# Minibinder against a PNPOx-like domain protein: variant log

The target is the pyridoxamine 5'-phosphate oxidase N-terminal domain-containing protein from *Candidatus Bathyarchaeota archaeon*. The binder is a 71-residue minibinder. Nothing here is measured at the bench: every structure is a model's prediction, and every outcome is read from how that model rates the interface.

Target sequence: MSGSKEDAVREVMAHFQRQNIIQMATVEGDQPRVRPVTLIHLDDELYVITGARGGAETGKVRQIKENPKVEFYMAIQGEGGQGFVRGETVASIVDDPEFKERLYGEIDWASNYFDGPEDPSYVLLFMEPKAFHYRKPGEYDIVQVEVS

Starting binder: QSREEYRQFFEEALALLEQAMESGKDPEYYAKMYRRVRRMYEKAKESGDEEEMEQLYMQMMDMMFDIFDDQ

A model of the two together, with the target as the first chain:
């Protein structure tokens, strides 16, 4: 390995496809909550689109407003077998209508999901990674990778 | 997954949404969700690309979890 943090982060980020099914954990008070979501990897940034009724009033959105610490798990497959990424993130709601519209246009099938970028069910989350816990496919050890 | 397996998964999702429309407390919401999954299913049926079918299936599953789990 080159020994740089940037190289390690780049290696982890290379496992994200444009869209990924992940398990996303939030906190409601002292109660962990978990559900599958689609994680979007675009321009080396990570987003989640939630399609639940009312968006801002769904459980995950309320929970993130109260505590933005969000972790996710993503199983990965590689040449050496199976591995995973656990991502420690800080999540935020993207409210800028122009940015939401631009991101909507970058997802070529979003119109199957929503009635347009102004659909009230279209809520966009930005997932800012702080650290990854990474098991490279085919290896036993879990490596903590700091982002920044 | 084969094209027939993906077709079955879509039809099961549509059936669940139809049941929710008929006995749920918010039938207009479930009718809207049914139409969205229906559009995804029609696109999947017309696709000759298995990767596109899989992506539509994964998106449908994500949507179904949002509809029924995060309420």
């Amino acid at each position: 390995m080159s020994g740089s943090k940037e190289d390690a982060v780049r290696e982890v980020m290379a496992h994200f496809q444009r869209q990924n099914i992940i398990q996303m954990a939030t906190v409601e008070g002292d109660q962990p909550r978990v559900r599958p979501v689609t994680l979007i990897h675009l321009d080396d940034e990570l987003y989640v689109i939630t399609g639940a009724r009312g968006g801002a009033e769904t459980g995950k959105v309320r929970q993130i407003k109260e505590n933005p610490k969000v972790e996710f798990y993503m199983a990965i497959q590689g040449e050496g077998g199976q591995g995973f990424v656990r991502g420690e993130t800080v999540a935020s709601i993207v409210d800028d209508p122009e940015f939401k519209e631009r991101l909507y246009g970058e997802i070529d099938w979003a119109s199957n999901y929503f009635d347009g970028p102004e659909d009230p069910s279209y809520v966009l989350l930005f997932m800012e990674p702080k650290a990854f816990h990474y098991r490279k496919p085919g290896e036993y050890d879990i490596v903590q990778v700091e982002v920044s | 997954q084969s094209r027939e397996e993906y077709r079955q998964f879509f039809e099961e999702a549509l059936a669940l949404l139809e049941q929710a429309m008929e006995s749920g407390k918010d039938p207009e919401y479930y009718a809207k969700m049914y139409r969205r999954v229906r559009r995804m299913y029609e696109k999947a049926k017309e696709s000759g690309d298995e990767e596109e079918m899989e992506q539509l299936y994964m998106q449908m599953m994500d949507m179904m979890f949002d509809i029924f789990d995060d309420q």

In the starting model, two binder helices face the target. On helix 2, Y29 packs on target R53, K32 pairs with D115 and D119, R36 works around Y113, F114, D119 and S121, and M40 sits on N112 and Y113. On helix 3, M58 lies on I21, Q59 on W109 and Y113, M63 on Y113, and F65 on P36. The acids D62, D66 and D70 reach T38, T50 and K60. The site therefore mixes an apolar strand surface, an aromatic loop and scattered charges.

Each variant below is built on the current lead, which is the starting design at first.

## 1. R36→Y with M63→S

Predicted binding by the R36→Y, M63→S variant trails that of the current lead, which stays in place. In the lead, R36 hydrogen-bonds to the backbone of target Y113, packs on Y113 and F114, pairs with D119 and hydrogen-bonds to S121. M63 packs on Y113. The variant's model settles on no reliable pose, so its new contacts can't be read. One likely factor is that tyrosine has no positive charge to offer D119, but the two changes are not separated.

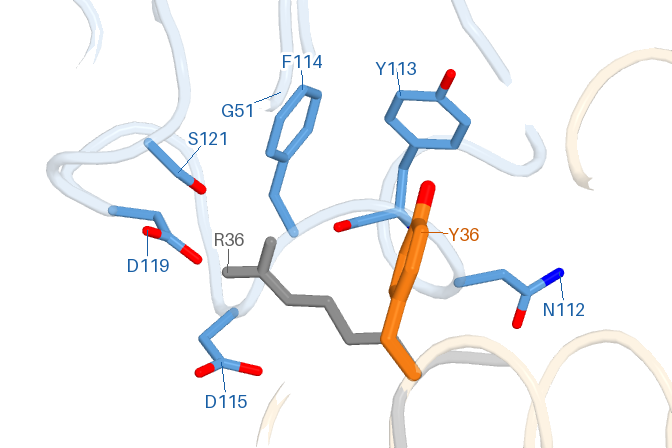
Close-up of R36→Y, laid onto the earlier design's pose, with target residues including Y113, F114, D119 and S121; the old side chain is gray, the new one orange and the target blue. Each close-up shows one of several predicted models, with close polar atoms joined by dashes; the text counts only contacts that most of the models share.

## 2. Y30→M with M58→V

It would seem that Y30→M with M58→V leaves predicted affinity for the target higher, and this variant becomes the current lead. Residue 30 hardly meets target R53 before or after. At 58, methionine packs on I21 alone, while valine packs on I21, P36 and V37. Valine's compact apolar side chain probably suits this apolar patch. Nearby, D62 gives up hydrogen bonds at T38 and gains a salt bridge with K60. The two changes arrive together, so the credit stays shared.

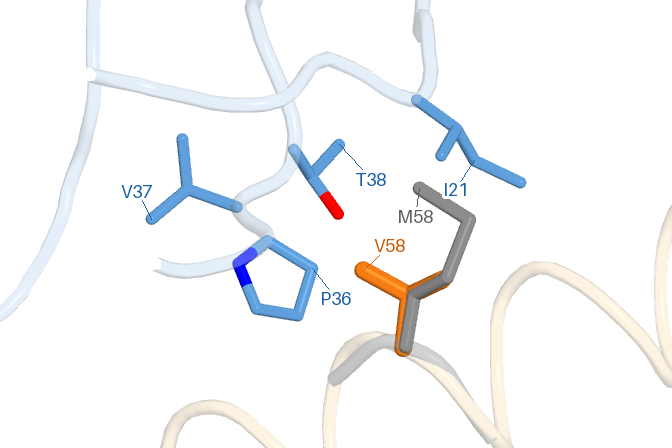
Close-up of M58→V, with the old binder laid onto the new pose and target residues I21, P36, V37 and T38.

## 3. Q55→Y, M63→L, D66→P and Q71→L

Note re Q55→Y, M63→L, D66→P and Q71→L: together they are predicted to weaken affinity for the target by a large margin, and the current lead is kept. In that lead, Q55 packs on I21, M63 on Y113, and Q71 hydrogen-bonds to R33. D66 does more: it pairs with K60, hydrogen-bonds to T50 and to the backbone of G51 and A52, and packs along the same loop. The variant has no dependable pose. Proline carries no charge for K60, which may contribute, though four changes are mixed here.

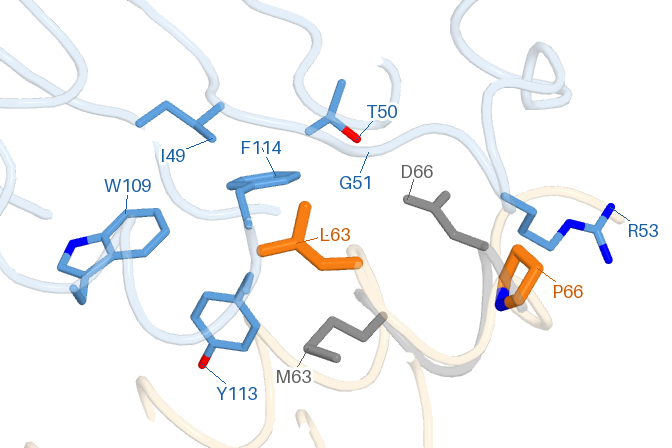
Close-up of D66→P and M63→L, with target residues including T50, G51, R53, Y113 and F114.

## 4. A31→S, R36→K, K43→R and Q59→F

A31→S, R36→K, K43→R and Q59→F together weaken predicted binding, and the current lead stands. Residue 31 has no lasting target contact either way. K36 keeps the hydrogen bond to the backbone of Y113 but loses the D115 salt bridge that R36 makes. R43 packs on W109 where K43 hydrogen-bonds to N112. F59 adds packing on F114 to that on W109 and Y113, but gives up a hydrogen bond to N112. D62 also lets go of Y113. With gains and losses on both helices, the contacts don't single out a cause.

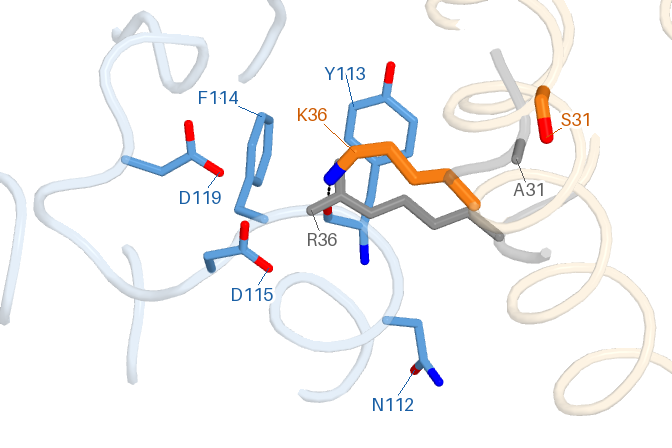
Close-up of R36→K and A31→S, with target residues N112, Y113, F114, D115 and D119.

## 5. M30→R, K32→R, D66→E and Q71→N

Predicted binding by the M30→R, K32→R, D66→E, Q71→N variant falls far behind that of the current lead, which is retained. In the lead, M30 only grazes R53, K32 pairs with D115, D66 holds K60 and the T50 to A52 stretch, and Q71 hydrogen-bonds to R33. None of the replacements can be placed with confidence. Arginine at 30 would bring a positive charge towards the target's own R53, a plausible source of repulsion. The other three changes could matter as much.

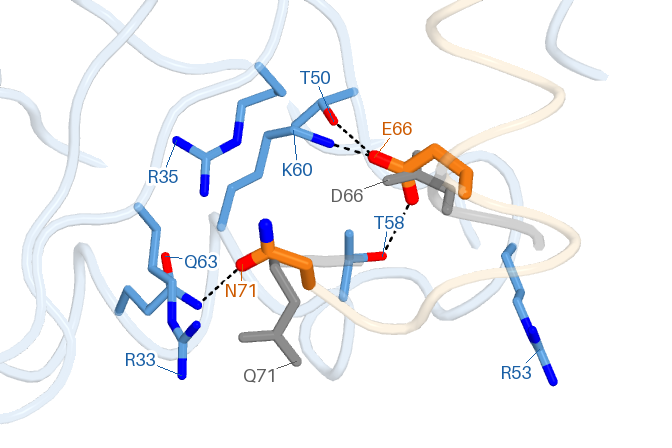
Close-up of D66→E and Q71→N, with target residues including R33, T50, R53 and K60.

## 6. R36→K with E52→H

It would seem that R36→K with E52→H leaves predicted affinity for the target lower, so the current lead carries on. K36 still hydrogen-bonds to the backbone of Y113, but it packs on Y113 rather than F114 and pairs with D119 rather than D115. Residue 52 makes no steady contact in either model. Elsewhere, D66 loses its hydrogen bonds to the backbone of G51 and A52. That loss may account for part of the drop, but how these changes would cause it is not clear.

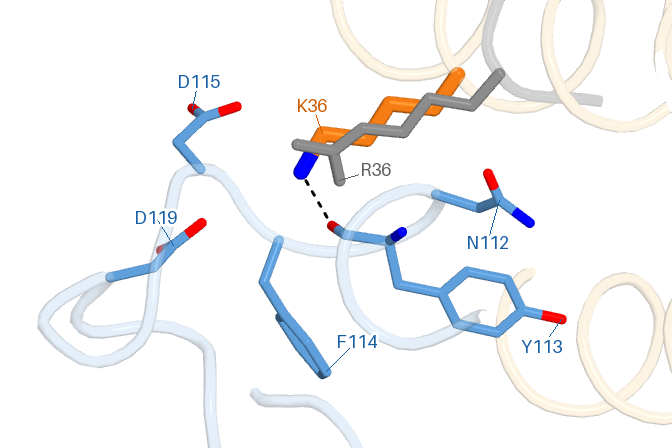
Close-up of R36→K, with target residues N112, Y113, F114, D115 and D119.

## 7. M30→Y, M40→T, Q59→F and D70→E

Note re M30→Y, M40→T, Q59→F and D70→E: as a set, they are predicted to improve affinity for the target, and this variant is the new current lead. The binder shifts its pose. Y30 now packs on R53, T40 stays on N112 as M40 did, and E70 forms a salt bridge with R53 where D70 had packed on T58 and G59. F59 packs on G51, Y113 and F114. An aromatic side chain probably suits that aromatic pair, yet Q59→F also appears in variant 4, which lost, so it can't take the credit alone. The shift costs D26 its salt bridge with R53.

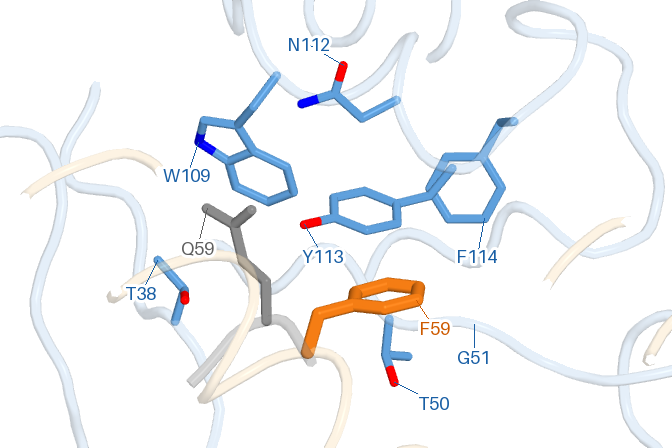
Close-up of Q59→F, with target residues including G51, W109, Y113 and F114.

## 8. D26→S with L56→Y

D26→S with L56→Y weakens binding strongly in the prediction, and the current lead is unchanged. Before the changes, D26 packs on target R53 and L56 packs on Y113. Afterwards there is no pose firm enough to describe. Tyrosine is bulkier than leucine and adds a polar hydroxyl, so it may not fit the space beside Y113. The serine at 26 could share the blame.

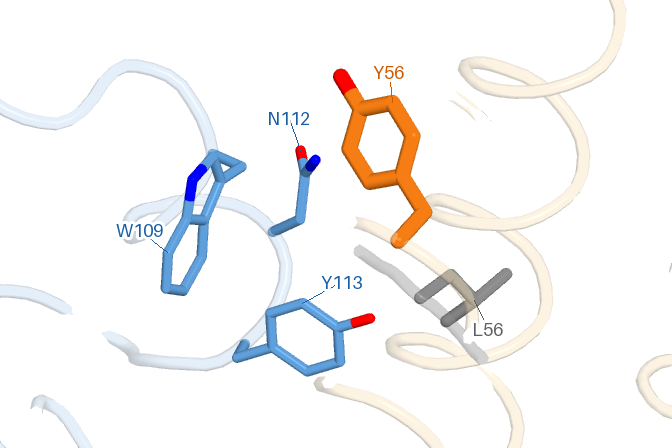
Close-up of L56→Y, with target residues W109, N112 and Y113.

## 9. E51→D, V58→L, F59→R and F65→I

Predicted binding by the E51→D, V58→L, F59→R, F65→I variant trails that of the current lead by a wide margin, so the lead remains. There, E51 hydrogen-bonds to Q19, V58 packs on I21, P36 and V37, F59 on G51, Y113 and F114, and F65 on R35 and P36. The variant yields no trustworthy placement for any of them. Arginine at 59 would set a charge where an apolar ring had packed, a likely penalty, though the changes aren't tested apart.

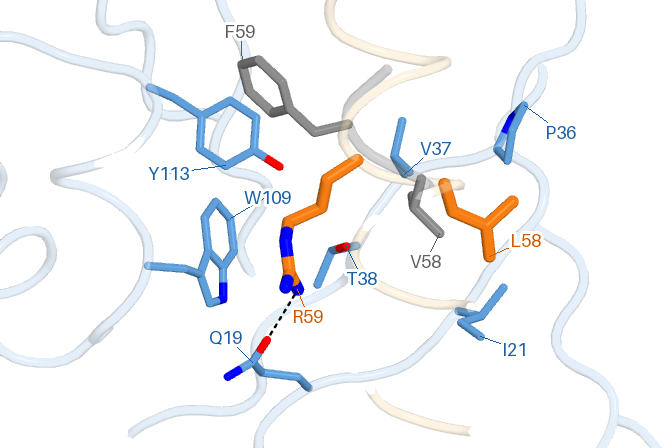
Close-up of F59→R and V58→L, with target residues including I21, P36, V37, W109 and Y113.

## 10. D26→E, T40→Y, F59→I and E70→R

It would seem that D26→E, T40→Y, F59→I and E70→R leave predicted affinity for the target much lower, and the current lead holds. In it, D26 packs on R53, T40 on N112, F59 on G51, Y113 and F114, and E70 pairs with R53. The new model gives no clear pose. E70→R swaps a charge that attracts R53 for one that should repel it. That is a reasonable suspect, but only one of four.

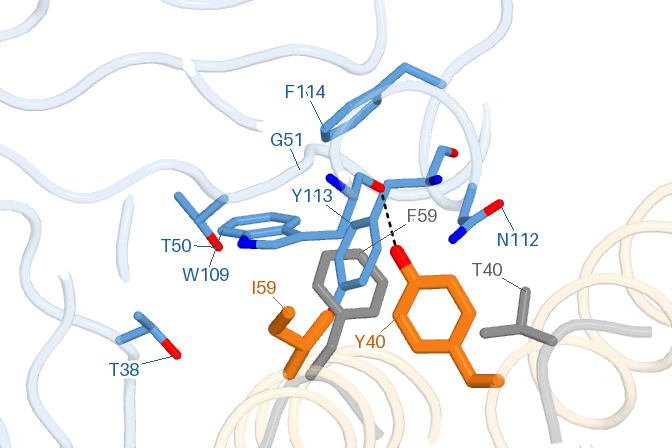
Close-up of F59→I and T40→Y, with target residues including G51, N112, Y113 and F114.

## 11. E12→Q with V37→M

Note re E12→Q with V37→M: the pair is predicted to improve affinity for the target, and this variant becomes the current lead. Residue 12, on helix 1, has no steady target contact before or after. V37 has none either, but M37 packs on Y113, probably because methionine's longer apolar side chain reaches further. D69 also comes to pack on R33, while E51 loses its hydrogen bond to Q19. The contacts point towards position 37 without proving it.

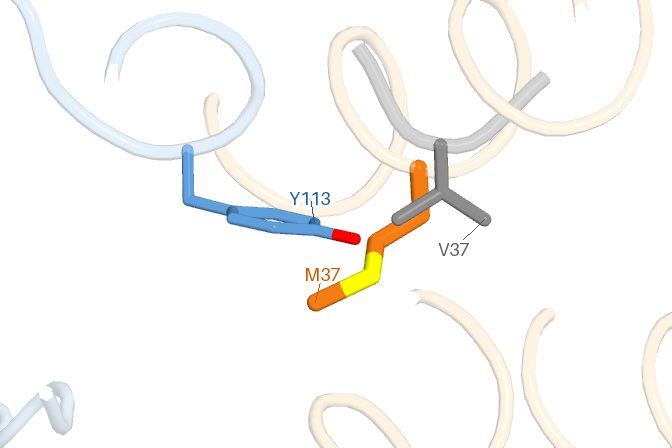
Close-up of V37→M, with target residue Y113.

## 12. D26→M with T40→Q

D26→M with T40→Q weakens predicted binding, and the current lead stays. Both new side chains make contacts: M26 packs on R53 and A56, and Q40 adds a hydrogen bond to N112 while still packing on it. The losses lie elsewhere. Y30 drops its hydrogen bond to R53, and D69 drops its packing and salt bridge with R33. Losing that pairing of opposite charges may outweigh the local gains.

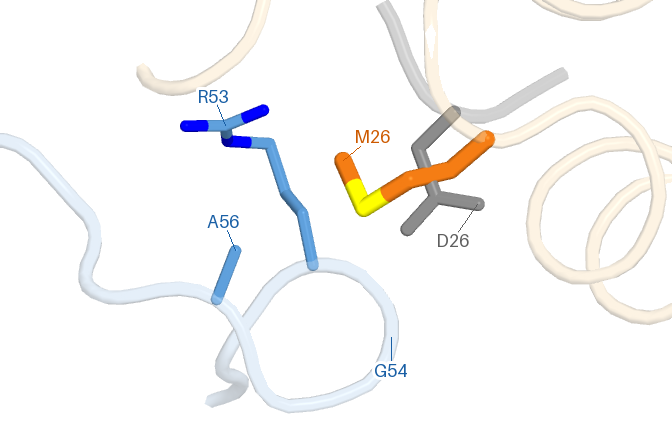
Close-up of D26→M, with target residues R53, G54 and A56.

## 13. Q55→N with F59→M

Predicted binding by the Q55→N, F59→M variant trails that of the current lead, which is kept. Q55 packs on W109 and Y113 and hydrogen-bonds to Y113; N55 keeps only W109. M59 holds on to Y113 and F114 but leaves T50. Asparagine is shorter than glutamine, which may explain the lost reach to Y113. New hydrogen bonds to Y113 from E52 and from the backbone of L56 don't make up the difference.

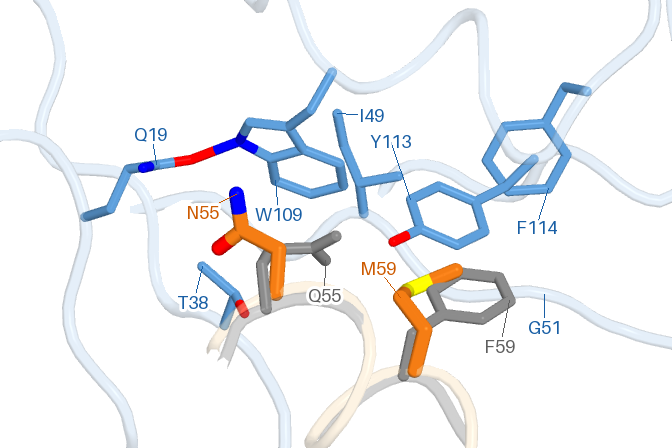
Close-up of F59→M and Q55→N, with target residues including T50's neighbors I49 and G51, W109, Y113 and F114.

## 14. R36→K with V58→A

It would seem that R36→K with V58→A leaves predicted affinity for the target about where it was, so the current lead is not replaced. K36 keeps the salt bridge with D115 and the packing on Y113 and F114, and adds N112. A58 still packs on I21, P36 and V37. Lysine retains arginine's positive charge, which probably helps here. Small trades occur around them: Q55 gains T38, while E54 leaves I21 and D69 no longer packs on R33.

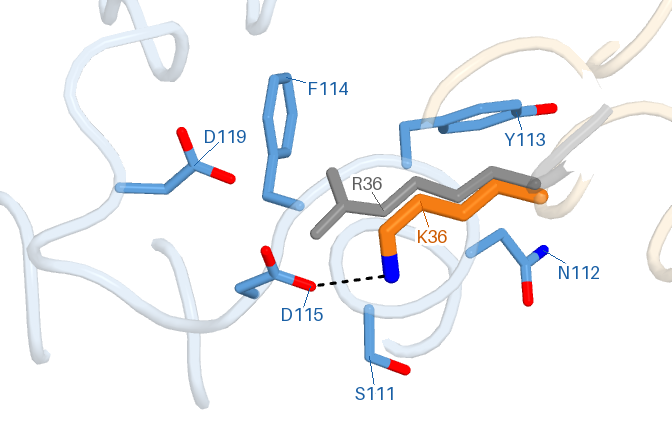
Close-up of R36→K, with target residues including N112, Y113, F114, D115 and D119.

## 15. V58→I with D66→G

Note re V58→I with D66→G: the pair is predicted to weaken affinity for the target greatly, and the current lead persists. In the lead, V58 packs on I21, P36 and V37, and D66 forms a salt bridge with K60 and hydrogen-bonds to its backbone. The variant's pose is too uncertain to read. Glycine has no side chain with which to answer K60, a probable loss, but isoleucine's part is unresolved.

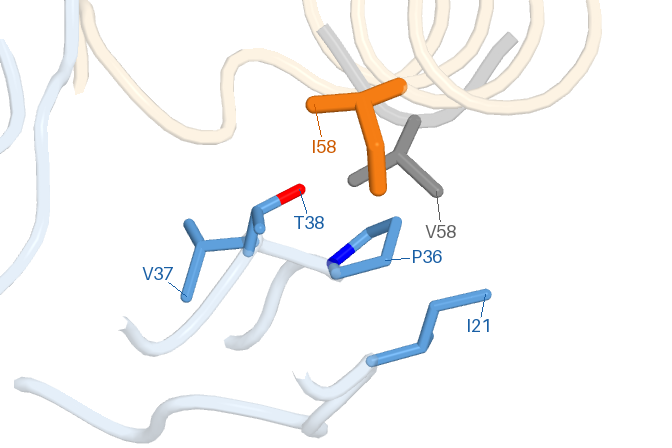
Close-up of V58→I, laid onto the earlier design's pose, with target residues I21, P36, V37 and T38.

## 16. D26→E with V58→I

D26→E with V58→I weakens predicted binding by a large amount, and the current lead is retained. E26 gains a salt bridge with R53, but I58 packs only on I21, losing P36 and V37. The pose shifts: Q55 loses both its contacts with Y113, and Y30 no longer packs on R53. Isoleucine's extra bulk may fit this patch poorly, although the change at 26 came with it.

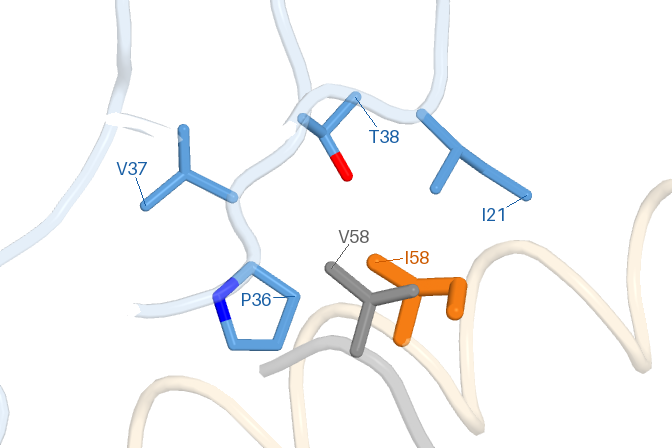
Close-up of V58→I, with target residues I21, P36, V37 and T38.

## The design that stands

The best design overall is the variant from section 11, predicted to bind far better than the starting one. It differs from the start by E12→Q, V37→M, M40→T, M58→V, Q59→F and D70→E; position 30 is back to tyrosine.

Final binder: QSREEYRQFFEQALALLEQAMESGKDPEYYAKMYRRMRRTYEKAKESGDEEEMEQLYVFMMDMMFDIFDEQ

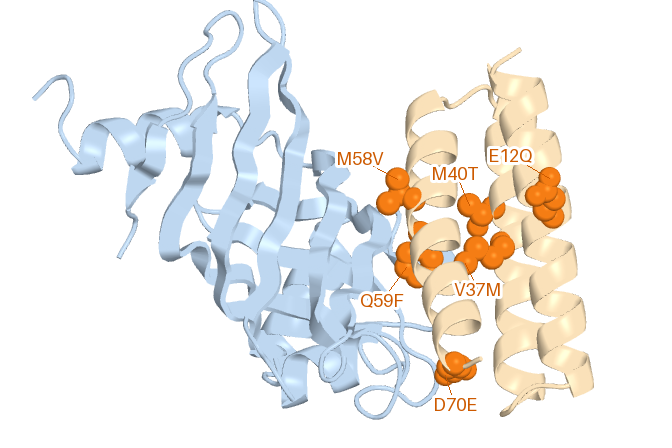
The whole final complex, with the target pale blue, the binder pale orange and the side chains that differ from the start shown as orange spheres.

## What this target wants from a binder

The predictions favor a compact apolar side chain at 58, against target I21, P36 and V37. Valine serves, and alanine holds level alongside R36→K, while leucine and isoleucine appear only in variants that fall far behind. At 59, facing Y113 and F114, phenylalanine is in the best design; arginine, isoleucine and methionine all sit in losing sets. Methionine at 37, leucine at 56 and glutamine at 55 complete the contact with Y113.

Charge should oppose charge. Position 36 favors a positive side chain near D115, with arginine the safer choice, since lysine has mixed results. Position 66 favors aspartate for K60: proline, glycine and even glutamate occur only in large losses. Around R53, the predictions favor tyrosine at 30 and glutamate at 70. D62 and D69, which pair with K60 and R33, were never changed and seem worth keeping.

What to avoid, on these predictions, is positive charge facing R53, charge at 59, and extra bulk at 58 or 56. Most of these lessons come from changes made together, so each is a lead to test singly, not a settled rule.